# Antibody Fv variants against a staphylococcal pentapeptide repeat protein

The starting design was an antibody Fv that sat across the strands and loops of a pentapeptide repeat-containing protein from Staphylococcus. All structures and changes in binding described here were computed predictions, and none was checked by experiment.

Target: MVDQTLDRLLIYGSRITNCNFTNSDLGRVDFTDVIFENCDFSNVKMEHGSLHRVIFKNCRMTGTYLKQMRLGHTSFCEVKANFVSFIDSKMDKLLFDTCQLEHGAFYESTLKQITFDETNMNHVTIHQTPLKGCDLSTSQFETIVVNKEDLVRCKVSKEQAIQFATLMGLGVVDA

Starting design: VH: QITLKESGPTLVKPTQTLTLTCTFSGFSLSEVNVFVSWIRQPPGKALEWLASIHFYGIIYYNPSLKSRLTVTKDTSKNQVVLTMTNMDPVDTATYYCARFKLGDPHYWGQGTLVTVSS VL: DIQMTQSPSSLSTSVGDRVTITCRASQDIDYMLAWYQQKPGKAPKLLIYDATTLHSGVASRFSGSGSGTDFTFTISSLQPEDVATYFCQQYDTAPYTFGQGTKLEIK

Binder residues carry H: (heavy) or L: (light), target residues have no prefix, and numbering is sequential along each chain.

CDR-H2 lay against Tyr65, Ile87, Tyr107 and Thr125 on the strands. Among the target's loops, H:Asn33 hydrogen-bonded to Asn43 and Gly63, L:Tyr96 rested on Phe83, and light-chain aspartates paired with Arg60 and Lys80. Each design was compared with its parent, the best design up to that point.

## 1. L:M32Q

L:Met32 in CDR-L1 rested against Thr62. The glutamine design ranked far higher and became the parent.

L:Gln32 only grazed Thr62. Elsewhere, H:Tyr56 and H:Tyr60 gained hydrogen bonds to the backbones of His103 and His123, respectively, while some other heavy-chain contacts disappeared. An amide may suit these polar surroundings better, but the local contacts did not explain so large a gain.

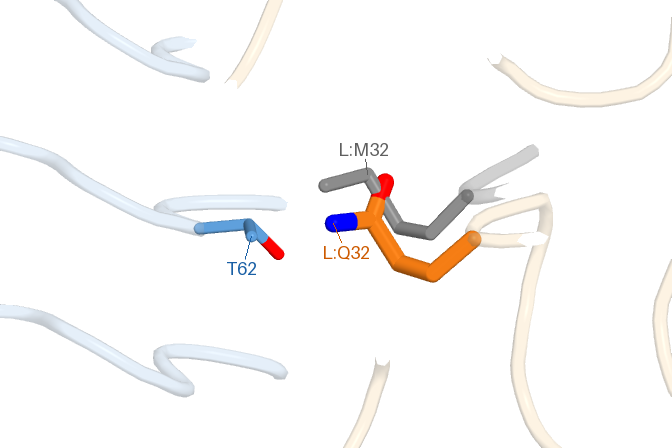
L:M32Q beside Thr62, with the old side chain in gray, the new one in orange and the target in blue. Dashes in these pictures mark polar contacts in a single prediction; the text counts only contacts that most of the models share.

## 2. H:Y60T

H:Tyr60 in CDR-H2 lay against His103 and His123 and hydrogen-bonded to the latter's backbone. Threonine underperformed the parent by a wide margin in silico.

It scarcely reached His103, and H:Tyr56 lost its bond to that residue's backbone. Threonine was probably too short to span the gap.

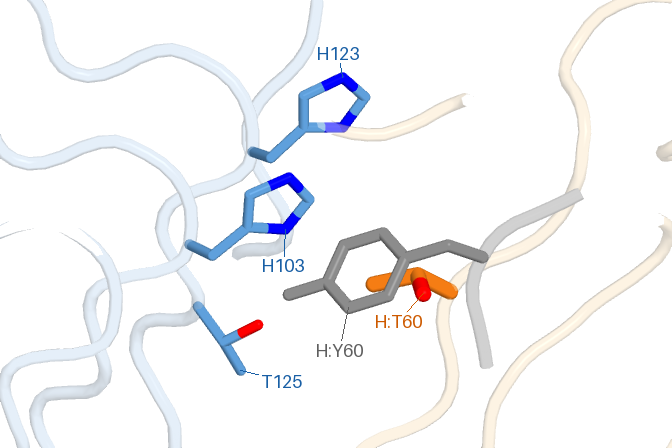
H:Y60T with His103, His123 and Thr125.

## 3. H:L102G

H:Leu102 in CDR-H3 contacted Phe83. With glycine there, the design ranked far lower.

The model gave no reliable binding pose. Removing the side chain plausibly cost hydrophobic contact and loosened the loop.

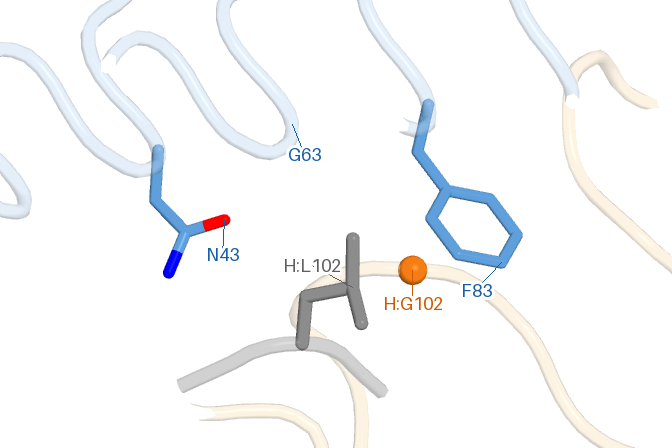
H:L102G with Asn43, Gly63 and Phe83.

## 4. H:L102S

The same leucine against Phe83 was replaced with serine. This design also ranked far below the parent.

Its placement was again uncertain. Since serine lacks glycine's unusual flexibility, the loss of nonpolar bulk was the likelier shared cause.

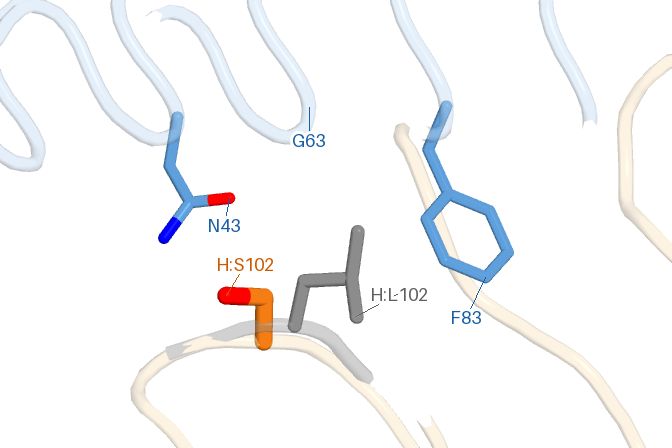
H:L102S laid onto the parent's pose, with Asn43, Gly63 and Phe83.

## 5. H:N33P

H:Asn33 in CDR-H1 sat against Gly63 and hydrogen-bonded to its backbone. Proline underperformed heavily in silico.

No dependable pose emerged. Proline cannot donate a hydrogen bond and restricts the backbone, and either property could have mattered.

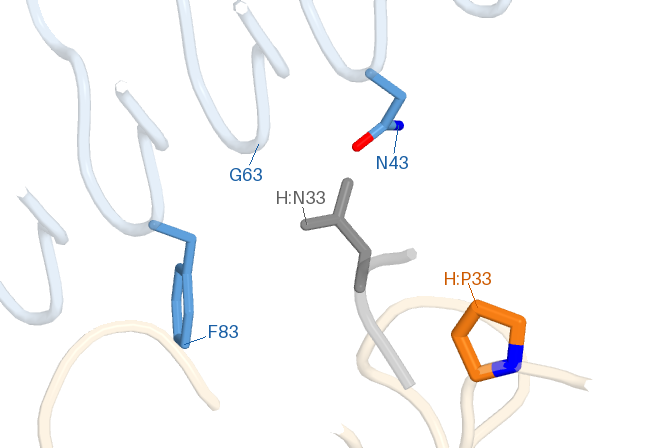
H:N33P laid onto the parent's pose, with Asn43, Gly63 and Phe83.

## 6. H:Y56L

H:Tyr56 in CDR-H2 touched Ala105 and Tyr107, hydrogen-bonded to the His103 backbone, and bonded to Tyr107 through its own backbone. The leucine design outperformed the parent in silico and was carried forward.

H:Leu56 settled against Ile87 and Tyr107 without either bond. H:Leu102 regained a backbone bond to Asn43, H:Phe35 took over from H:His54 against Phe83, and H:Tyr60 left His123. A compact aliphatic side chain may fit this hydrophobic strand surface better than a ring.

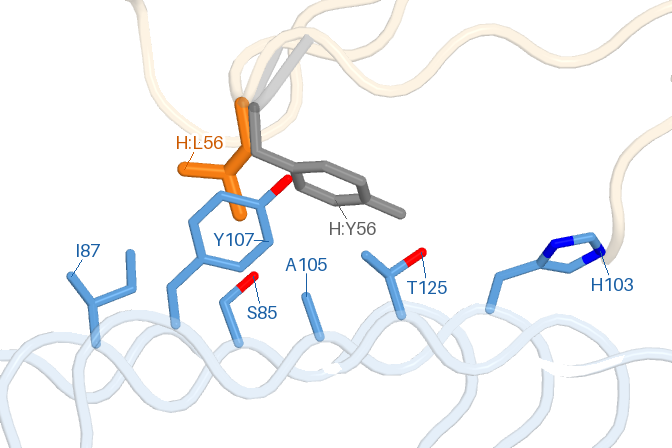
H:Y56L with Ser85, Ile87, His103, Ala105, Tyr107 and Thr125.

## 7. H:L56H/L:D28L

H:Leu56 contacted Ile87 and Tyr107, while the backbone of L:Asp28 in CDR-L1 hydrogen-bonded to Lys80. The double replacement ranked lower.

H:His56 kept both contacts, reached Ala105 and added hydrogen bonds to Ser85 and Tyr107, whereas L:Leu28 had no lasting contact. A polar ring on a hydrophobic patch or the lost acid near Lys80 could have been responsible, but the two were not separated.

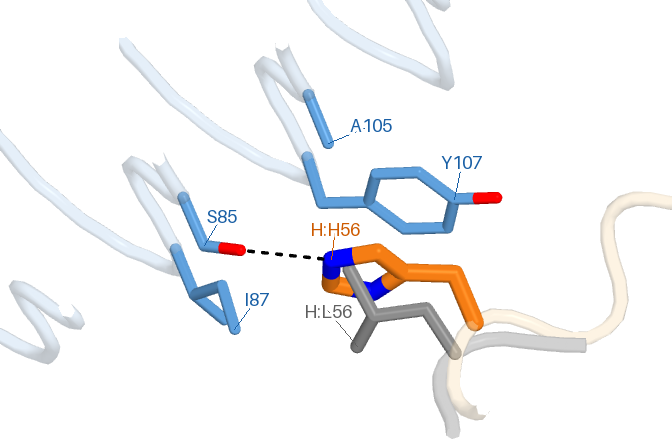
H:L56H with Ser85, Ile87, Ala105 and Tyr107.

## 8. H:F35Q/L:D92S

H:Phe35 in CDR-H1 leaned on Phe83, and L:Asp92 in CDR-L3 formed a salt bridge with Lys80 and a hydrogen bond with Asn82. The design ranked higher, and both replacements passed into the parent.

H:Gln35 hardly met Phe83, while H:Leu102 left Asn43 and returned to that ring. L:Ser92 bonded to Asn82 through both side chain and backbone, L:Asp28 took up a salt bridge with Lys80, and H:Tyr60 bonded to His103. Other residues thus seemed to cover the lost contacts, although neither replacement could be credited alone.

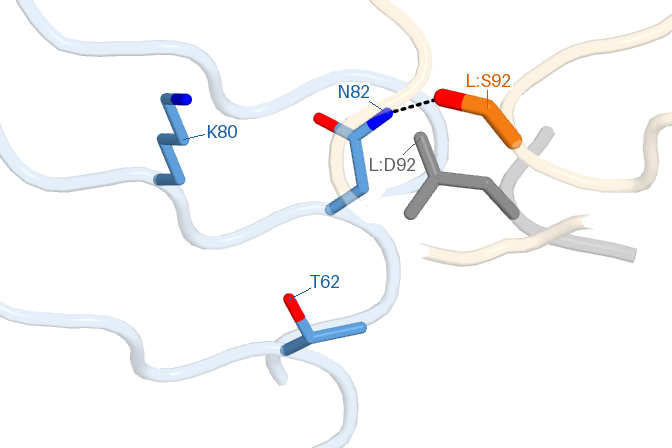
L:D92S with Thr62, Lys80 and Asn82.

## 9. L:S92H

L:Ser92 held Asn82 through side-chain and backbone hydrogen bonds. Histidine ranked about level, and serine was kept.

L:His92 lay against Asn82 without those bonds, and L:Thr93 lost its bond to His103. Packing by the larger ring may have offset the losses.

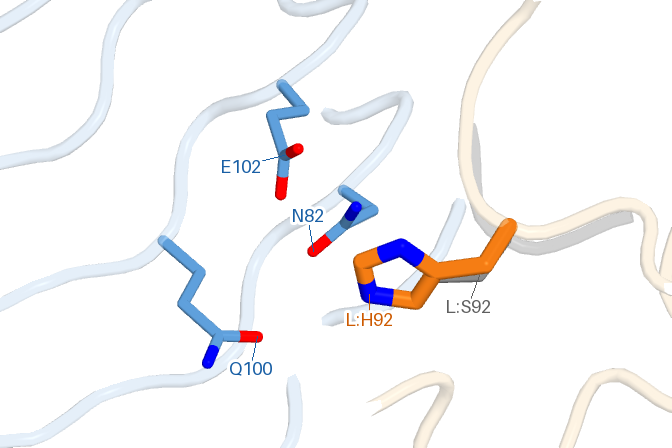
L:S92H with Asn82, Gln100 and Glu102.

## 10. L:Y96F

L:Tyr96 in CDR-L3 rested on Phe83. Phenylalanine left the ranking essentially unchanged and was not adopted.

The Phe83 contact persisted, suggesting that the hydroxyl contributed little.

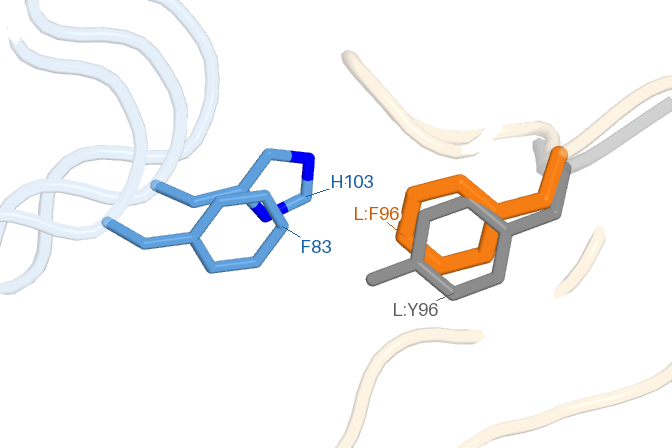
L:Y96F with Phe83 and His103.

## 11. H:L56Y/L:T93N

H:Leu56 sat on Ile87 and Tyr107, and L:Thr93 in CDR-L3 hydrogen-bonded to Glu102 and His103. Together, the replacements underperformed the parent in silico.

H:Tyr56 touched the same residues as leucine, and H:Tyr60 regained His123. L:Asn93 stayed against Glu102 but made neither hydrogen bond. This design alone could not show whether added bulk or lost bonds mattered.

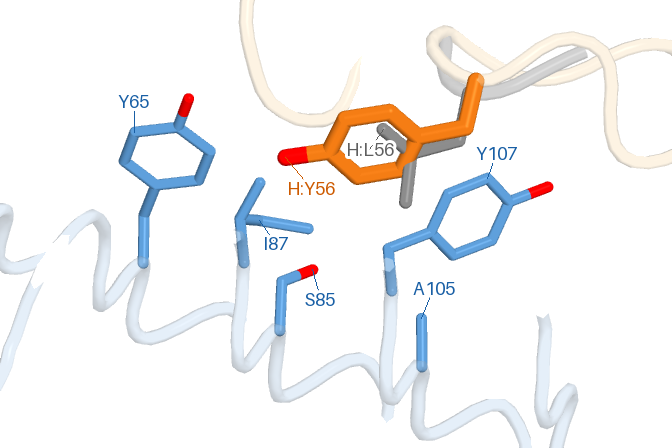
H:L56Y with Tyr65, Ser85, Ile87, Ala105 and Tyr107.

## 12. L:T93N

L:Thr93, bonded to Glu102 and His103, was replaced on its own. The design ranked on a par with the parent, which was retained.

Asparagine again touched Glu102 without the bonds, so they appeared dispensable. That pointed to H:Tyr56 as the likely liability in design 11, in agreement with design 6.

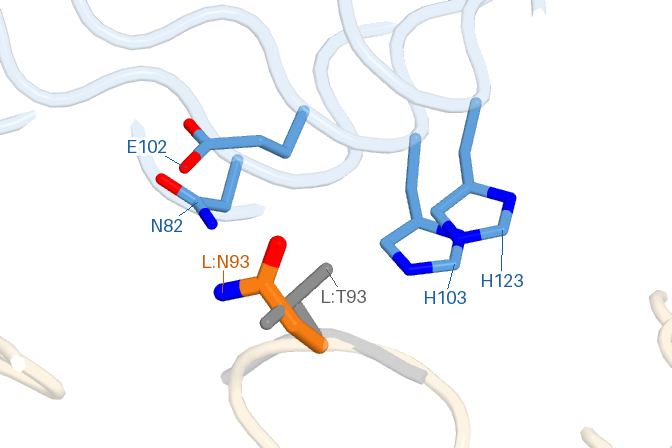
L:T93N with Asn82, Glu102, His103 and His123.

## 13. H:N33D/L:Y96H

H:Asn33 bonded to the Gly63 backbone, and L:Tyr96 contacted Phe83. The pair of replacements ranked far lower.

There was no trustworthy pose to inspect. Aspartate cannot normally donate a hydrogen bond to a backbone carbonyl, and histidine offers Phe83 a smaller, more polar partner. Either or both may have hurt.

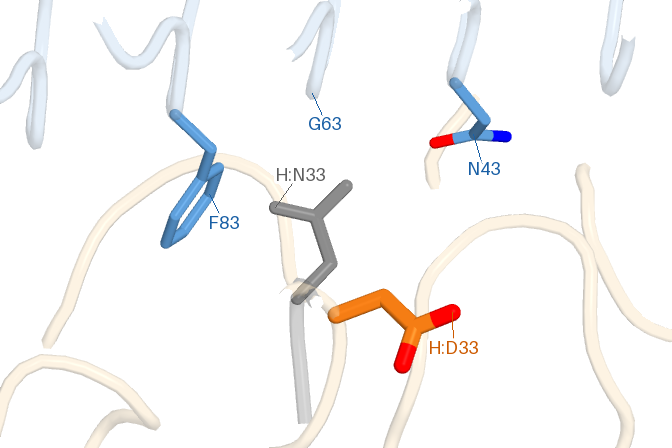
H:N33D laid onto the parent's pose, with Asn43, Gly63 and Phe83.

## 14. L:A94R

L:Ala94 in CDR-L3 hydrogen-bonded through its backbone to His103 and His123. Arginine greatly underperformed it in silico.

L:Arg94 added side-chain contacts with His103 but lost His123. H:Tyr60 came away from His103, and L:Asp30 no longer packed against Lys80. The long, charged side chain probably crowded a site better occupied by H:Tyr60.

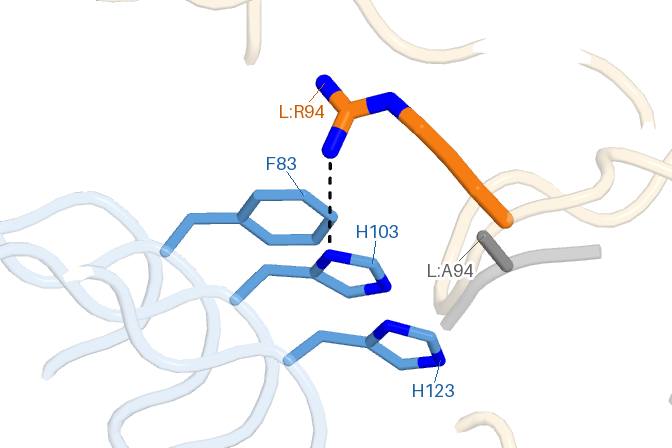
L:A94R with Phe83, His103 and His123.

## The highest-ranked design

Design 8 was the best overall and ranked far above the start, with a confidently predicted interface. It carried H:F35Q/H:Y56L/L:M32Q/L:D92S.

Sequence: VH: QITLKESGPTLVKPTQTLTLTCTFSGFSLSEVNVQVSWIRQPPGKALEWLASIHFLGIIYYNPSLKSRLTVTKDTSKNQVVLTMTNMDPVDTATYYCARFKLGDPHYWGQGTLVTVSS VL: DIQMTQSPSSLSTSVGDRVTITCRASQDIDYQLAWYQQKPGKAPKLLIYDATTLHSGVASRFSGSGSGTDFTFTISSLQPEDVATYFCQQYSTAPYTFGQGTKLEIK

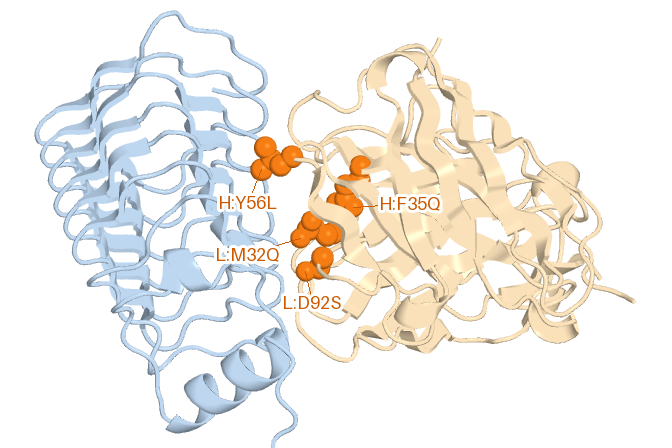
The whole final complex, with the target pale blue, the binder pale orange and the side chains that differ from the start as orange spheres.

## What the predictions favored

The predictions favored hydrophobic cover for Phe83, from leucine at H:102 and tyrosine or phenylalanine at L:96. Against Ile87 and Tyr107, they preferred leucine to tyrosine at H:56. They also favored asparagine at H:33 for the Gly63 backbone and, near His103, a long aromatic at H:60 alongside a small residue at L:94.

In the best model, aspartates at L:28 and L:30 met the basic patch of Arg60 and Lys80. Glutamine was preferred to methionine at L:32, while H:Gln35 and L:Ser92 were supported only as a pair. L:92 tolerated histidine and L:93 asparagine, despite lost hydrogen bonds.

For predicted binding, the clearest things to avoid were small side chains at H:60 or H:102, proline at H:33, arginine at L:94, and H:Asp33 combined with L:His96.